Mutating a minibinder against a Death-on-curing family protein

The target is a Death-on-curing family protein from Secundilactobacillus.

Target sequence: MRYLTADELVAINSHLALKEGKQPGIAKAEQLNKIIAVPQANFYDHSLREMVANKTGFLLAAIISGKPFSTNNLQTAVIAVAALADLNDYELTFSTSQLADLAVELEHTDSEAIDYDRLFKLFDANLKMK

Starting binder sequence: QELTPEETGEIILLYFIRVFRRIEEEDEGENNLLVRFIMENAEEMLRAFRKRFPIPDELYEEAMETFERARRKMRRRR

A model of the two together, with the target as the first chain:
């Protein structure tokens, strides 16, 4: 499975911030490092489809909850999960409003309270092979 | 640890250079969403970046050259 790198996440975030006339920045470098490291921990019992669904779900939650960037964390997370699925020959099928609503929900959920089983099932149900 | 605007700008610009180099060097298709998102507006984004951060001219020129090499490589893959 192809993963996003820290450089690629920073590029996405900086583009979004600059387009809105905001100052880009890395607010929490340790969170950025964790977000990148955790998805690359391999579990051999998963199909590619399951890995893509779980890792895109995790990535959305991790960026929104961890807030590694100074601005545009929510928008960065949304673009990042779409890009991650696409890099692995999958497409997320959420509507824009569905993904935005989910992102807002995660923003208002304590990191310890995030229901990852529900999140992974939701991503699996909204994933198709390209 | 707090970074100056100059240090912040240099770090972010170095990340862009790494991404452009990866796009140039790796045979990832130009149709993937990540490459298109980053490359379609990169020139405008780099110019906006230059306006907002005090960065050395040499580093900006390196970023633009690396972007241009990546863009030329993508066009040859098509």
């Amino acid at each position: 499975m192809r993963y996003l790198t820290a450089d690629e996440l920073v590029a996405i975030n900086s583009h979004l911030a600059l387009k809105e006339g905001k100052q880009p920045g890395i607010a929490k470098a340790e969170q950025l490092n964790k977000i990148i490291a955790v998805p690359q921990a391999n579990f051999y019992d998963h199909s590619l489809r399951e890995m893509v669904a779980n890792k895109t779900g995790f990535l959305l939650a991790a960026i929104i909850s961890g807030k590694p960037f100074s601005t545009n964390n929510l928008q960065t997370a949304v673009i990042a999960v779409a890009a991650l699925a696409d890099l692995n020959d999958y497409e997320l099928t959420f509507s824009t409003s569905q993904l935005a609503d989910l992102a807002v929900e995660l923003e208002h959920t304590d990191s310890e309270a995030i229901d990852y089983d529900r999140l992974f099932k939701l991503f699996d149900a909204n994933l198709k092979m390209k | 640890q707090e970074l100056t605007p100059e240090e912040t700008g240099e770090i972010i610009l170095l990340y862009f250079i790494r991404v452009f180099r990866r796009i140039e060097e790796e045979d990832e298709g130009e149709n993937n969403l990540l490459v298109r998102f980053i490359m379609e507006n990169a020139e405008e984004m780099l110019r906006a970046f230059r306006k907002r951060f005090p960065i050395p001219d040499e580093l900006y020129e390196e970023a633009m050259e690396t972007f241009e090499r990546a863009r030329r490589k993508m066009r040859r893959r098509r």

All structures and binding outcomes here are computer predictions, not measurements.

Step 1. Think of p.Tyr15His, in the binder's first helix, as a predicted upgrade to binding. Tyrosine lies against target Asp7, Val10 and Ile26. The smaller histidine gives up Ile26 but hydrogen-bonds to Asp7, while binder Phe16 and Ile38 gain contact with the target's own His15. Binder Arg22 loses its bonds to target Thr5 and Asp7, so the benefit may reflect a wider resettling of the interface. This becomes the working design.

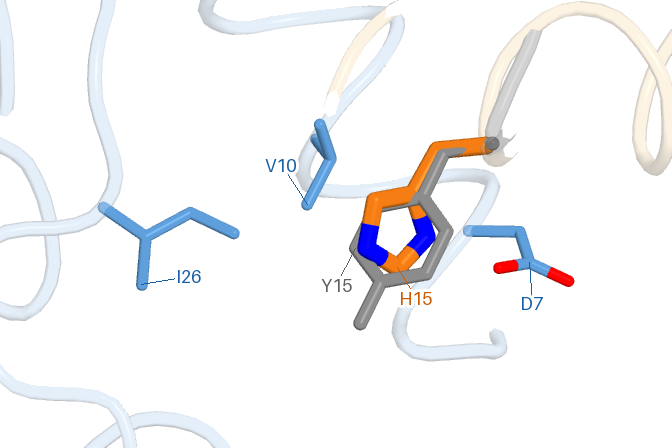
The site of p.Tyr15His beside target Asp7, Val10 and Ile26, with the old side chain gray, the new one orange and target residues blue. These views use one predicted model apiece and draw its polar contacts as dashes; the text follows the consensus of the predictions, so the two can differ.

Step 2. The binder with p.Arg22Glu and p.Leu33His is a far weaker predicted hit than the working design. Arg22 forms a salt bridge with target Glu8, and Leu33, in the second helix, rests on target Ala82, Ala83 and Asp86. The mutant cannot be placed reliably. Either the charge reversal or a polar ring on the alanine patch could be responsible, and both are dropped.

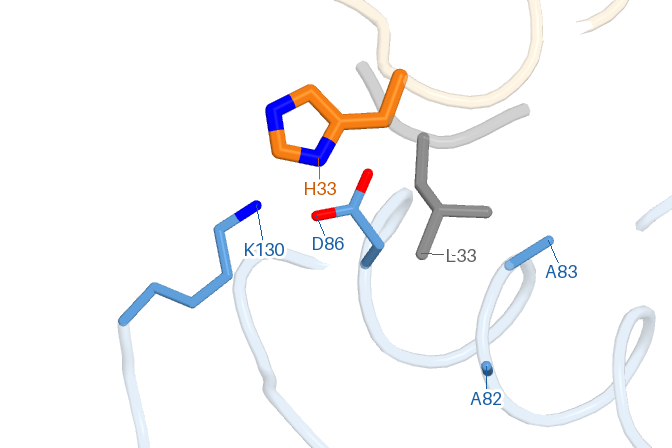
The site of p.Leu33His with target Ala82, Ala83, Asp86 and Lys130.

Step 3. As a result of p.Phe16Asp, predicted affinity is neither gained nor lost. The first-helix ring covers target Ala11, Ser14 and His15, whereas aspartate only hydrogen-bonds to Ser14. An aromatic side chain appears dispensable here. The working design stays as it is.

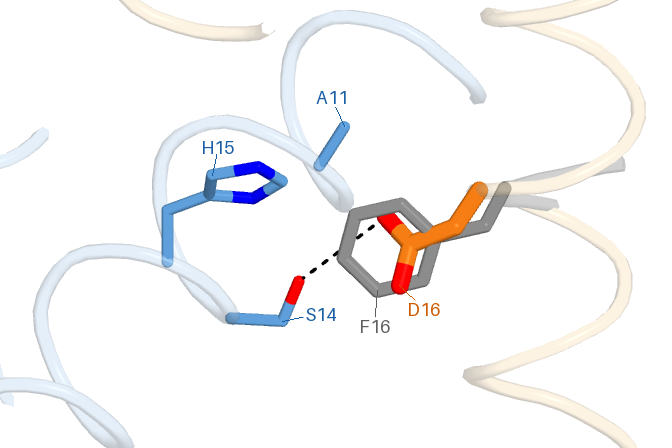
The site of p.Phe16Asp with target Ala11, Ser14 and His15.

Step 4. Think of p.Arg18His with p.Arg22Thr as a downgrade to modelled binding. Histidine still touches target Asp7 but lacks the arginine's salt bridge, and threonine loses the bridge to target Glu8 without finding another partner. Removing both positive charges opposite this acidic patch plausibly explains the loss, though their shares cannot be separated. Neither mutation is kept.

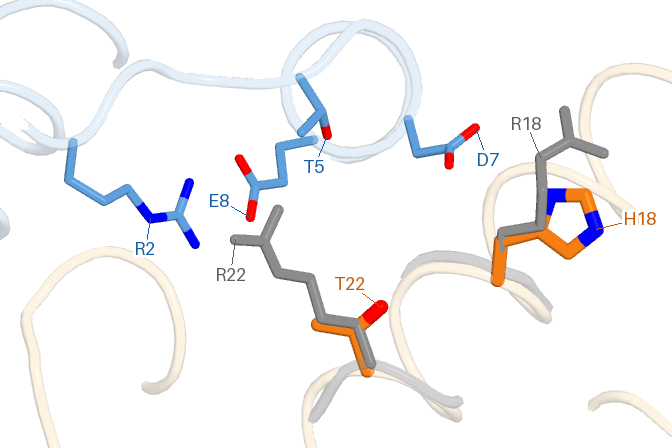
The sites of p.Arg18His and p.Arg22Thr with target Arg2, Thr5, Asp7 and Glu8.

Step 5. With p.Phe16Thr and p.Val19Asn, the binder is a much weaker predicted hit. Thr16 has no lasting contact with the target. Asn19 stays against target Asp7 and Glu8, as valine does, and adds a hydrogen bond to the Asp7 backbone, but binder Leu33 and Leu34 each lose a contact. Since position 16 tolerates aspartate, suspicion falls on the larger, polar residue at 19, without proof. The pair is discarded.

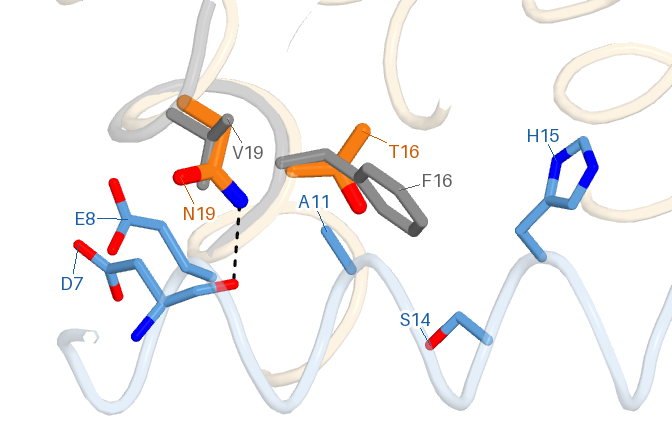
The sites of p.Val19Asn and p.Phe16Thr with target Asp7, Glu8, Ala11, Ser14 and His15.

Step 6. After p.Thr8Asn, computed affinity is about the same. Both small polar residues merely graze target Pro24, so this first-helix position probably contributes little in either form. Thr8 stays.

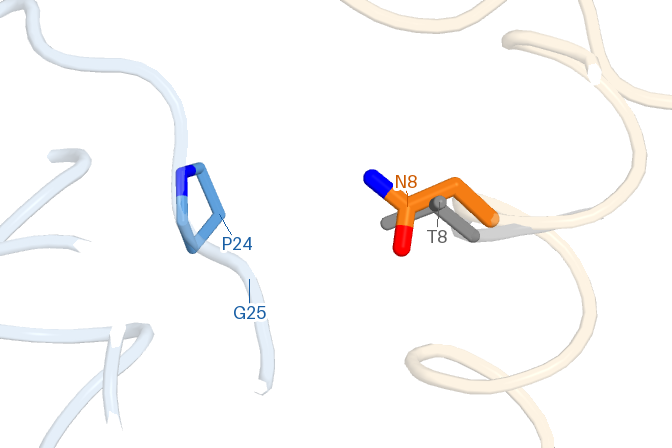
The site of p.Thr8Asn near target Pro24 and Gly25.

Step 7. Think of p.His15Met with p.Met45Tyr as neutral for predicted binding. Methionine at binder position 15 loses the hydrogen bond to target Asp7 but reaches Ile26. In the second helix, Tyr45 keeps target His15 and Leu18 and adds Ser14. These gains may offset the losses, which suggests the Asp7 hydrogen bond is replaceable. The working design is unchanged.

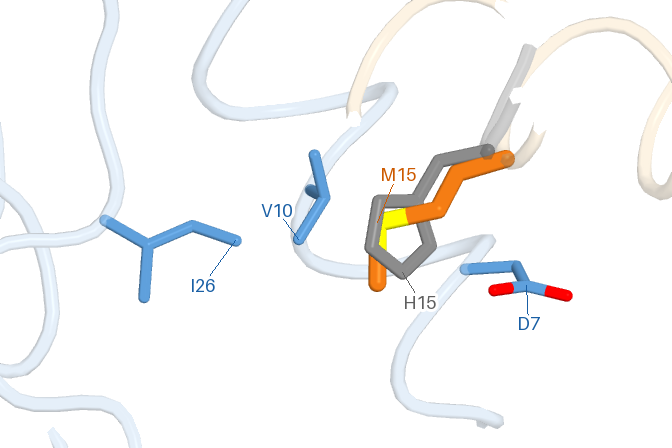
The site of p.His15Met with target Asp7, Val10 and Ile26.

Step 8. The binder carrying p.Phe37Gln is predicted to bind far more weakly than the working design. From the second helix, phenylalanine fills a largely hydrophobic patch formed by target Ile12, His15, Leu16 and Ile79. Glutamine retains only Ile79, probably because a slim polar chain cannot cover that greasy surface as a ring does. Phe37 stays.

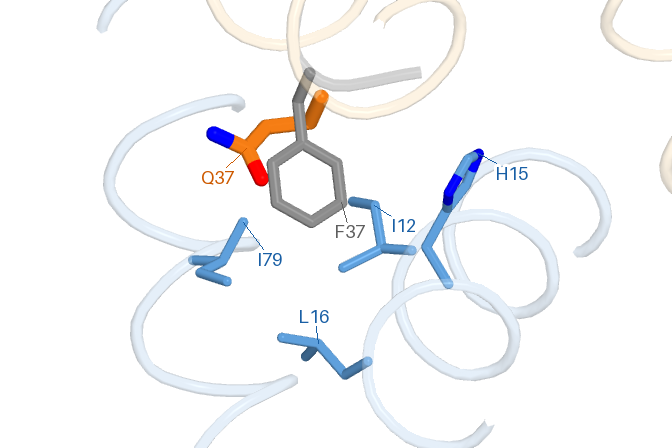
The site of p.Phe37Gln with target Ile12, His15, Leu16 and Ile79.

Step 9. As a result of p.Val19Arg, much of the predicted affinity is lost. Valine sits against target Asp7 and Glu8, which might seem to invite a positive charge, yet no dependable bound arrangement emerges with arginine. The likely problem is too little room, which would also fit the asparagine in step 5. The mutation is dropped.

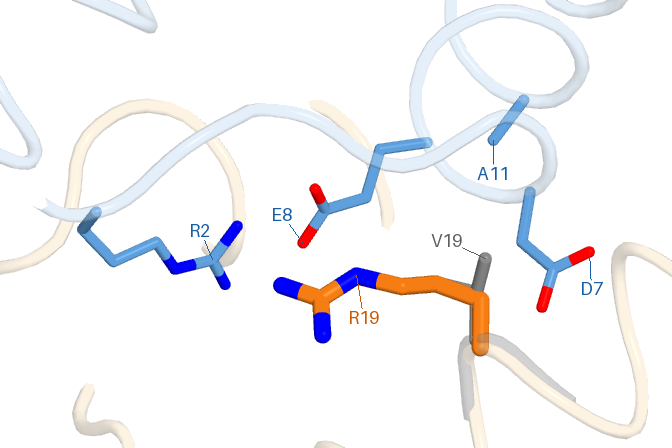
The site of p.Val19Arg with target Arg2, Asp7, Glu8 and Ala11.

Step 10. Think of p.Arg22Lys with p.Phe53Leu as leaving modelled binding level. Lysine preserves both the salt bridge to target Glu8 and the proximity to the like-charged Arg2. In the loop after the second helix, Leu53 keeps target Gln23 but releases Pro24, which binder Phe49 picks up. Conserved charge and a compensating neighbor may explain the tie. Neither mutation is adopted.

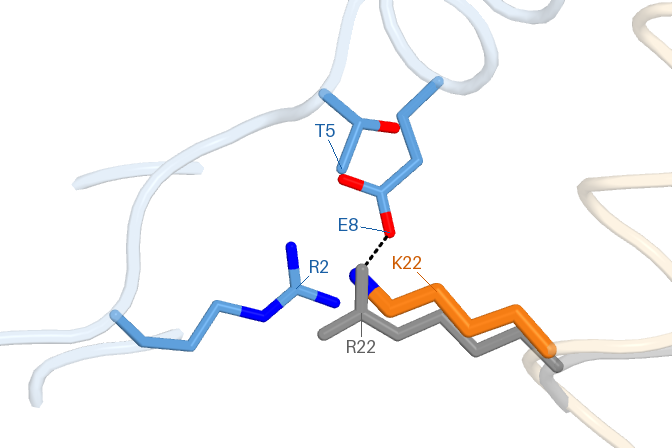
The site of p.Arg22Lys with target Arg2, Thr5 and Glu8.

Step 11. The binder with p.Phe49Ile is a comparable predicted hit to the working design. Late in the second helix, isoleucine meets target Leu18 just as phenylalanine does, so a nonpolar side chain seems sufficient without a ring. Phe49 is retained.

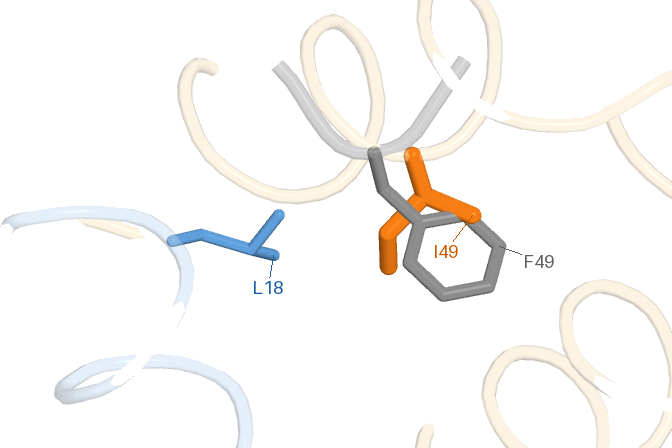
The site of p.Phe49Ile with target Leu18.

Step 12. Following p.Ile38Leu, predicted affinity holds steady. Leucine keeps this second-helix position's contacts with target Ala11 and His15, including a backbone hydrogen bond, and adds target Ile12. Binder Phe16 meanwhile loses touch with target His15. The similar hydrophobic side chains seem interchangeable, and Ile38 stays.

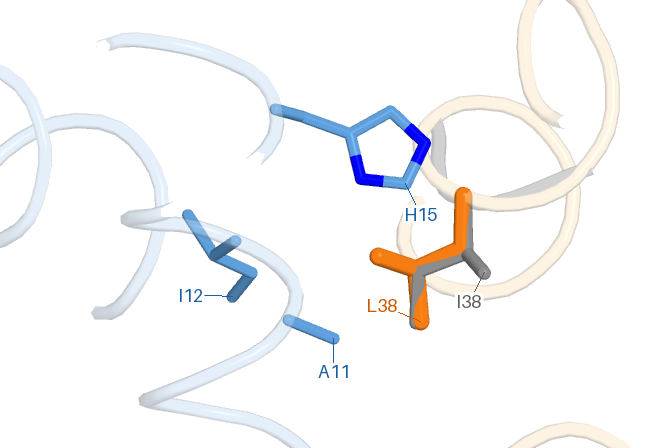
The site of p.Ile38Leu with target Ala11, Ile12 and His15.

Step 13. Think of p.Asn41Thr with p.Ala48Lys as making no real difference to computed binding. Asn41 only brushes target His15, whereas threonine hydrogen-bonds to it. Lys48, like the alanine, skims target Leu18, and it also approaches target Lys19. A new hydrogen bond at the margin need not pay off, perhaps because water serves as well. Neither mutation is carried forward.

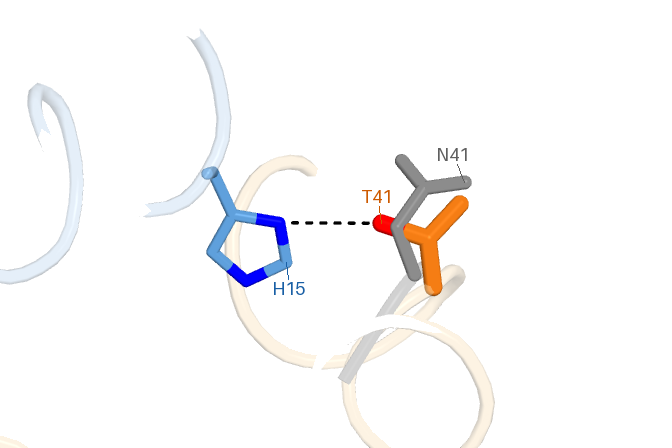
The site of p.Asn41Thr with target His15.

Step 14. The binder with p.Thr8Ile and p.Phe49Thr is a far weaker hit in the prediction. Ile8 gains contact with target Gln23, but Thr49 hardly reaches target Leu18, and binder Phe16 and Ile38 lose their hold on target His15. Given that isoleucine is tolerated at 49, lost hydrophobic cover on Leu18 is a plausible cause, although Ile8 may contribute. Both are dropped.

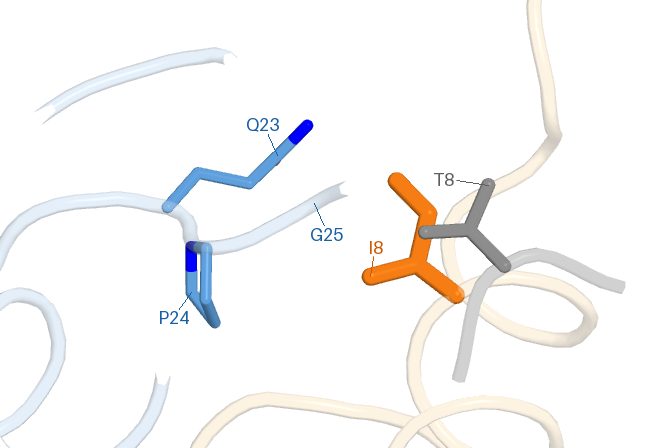
The site of p.Thr8Ile with target Gln23, Pro24 and Gly25.

Step 15. As a result of p.Phe16Val and p.Arg18Asn, predicted affinity is gained. Val16 touches only target Ala11, and Asn18 stays against target Asp7 without a salt bridge. Elsewhere, binder Val19, Ile38 and Ala48 gain contact with target Ala11, Ile12 and Leu18, respectively. Smaller side chains may let the helices settle more snugly, though neither mutation can be credited alone. In hindsight, step 4 may owe more to losing Arg22 than Arg18. This is the new working design.

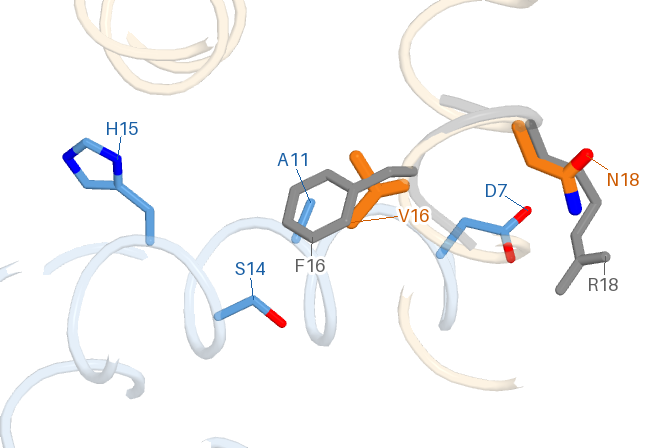
The sites of p.Phe16Val and p.Arg18Asn with target Asp7, Ala11, Ser14 and His15.

Step 16. Think of p.Val19Ala with p.Arg52Ala as a predicted upgrade. Ala19 keeps target Asp7 but lets go of Glu8 and Ala11. At the end of the second helix, Arg52 lies along target Leu18, Gly21 and Lys22 and hydrogen-bonds to the Gly21 backbone. Alanine replaces all this with a backbone hydrogen bond to target Gln23, while binder Ile12 gains target Gly25 and binder Leu34 gains target Leu4. Less bulk may again ease the fit, but the individual contributions are unknown. Both mutations are kept.

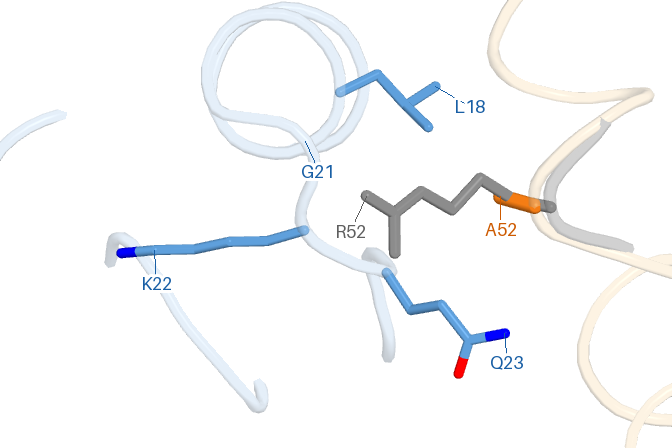
The site of p.Arg52Ala with target Leu18, Gly21, Lys22 and Gln23.

The best design combines p.Tyr15His, p.Phe16Val, p.Arg18Asn, p.Val19Ala and p.Arg52Ala. Its interface is modelled with confidence, and it is predicted to bind far better than the starting binder.

Final binder sequence: QELTPEETGEIILLHVINAFRRIEEEDEGENNLLVRFIMENAEEMLRAFRKAFPIPDELYEEAMETFERARRKMRRRR

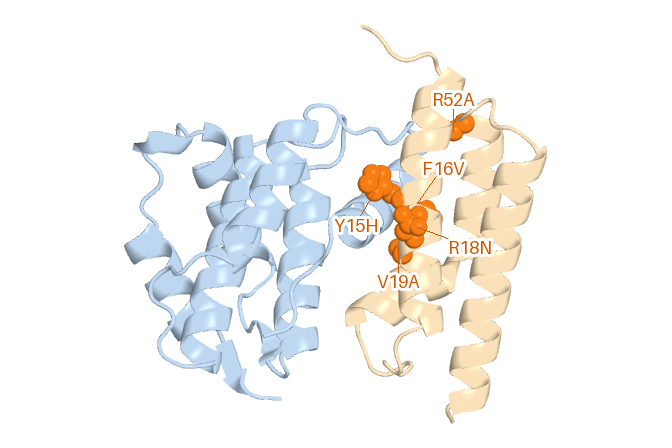
The final complex, with the target pale blue, the binder pale orange and side chains that differ from the start as orange spheres.

Against this target, the predictions favor a hydrophobic face on the binder's second helix. Phe37 has the clearest support, covering target Ile12, His15, Leu16 and Ile79. Binder Leu33 and Leu34 extend that face across target Ala83 and its neighbors, position 38 accepts isoleucine or leucine, and position 49 appears to need a sizeable nonpolar side chain against target Leu18.

Opposite target Asp7 and Glu8, the predictions favor histidine over tyrosine at binder position 15, a small residue at 19 and a positive charge at 22. Compact residues at 16, 18 and 52 also suit the interface, though each arrives with a partner mutation. Avoid arginine at 19 and glutamine at 37, each sharply damaging to predicted binding on its own. On the less certain evidence of paired mutations, also avoid asparagine at 19, polar residues at 33 and 49, and removing or reversing the charge at 22.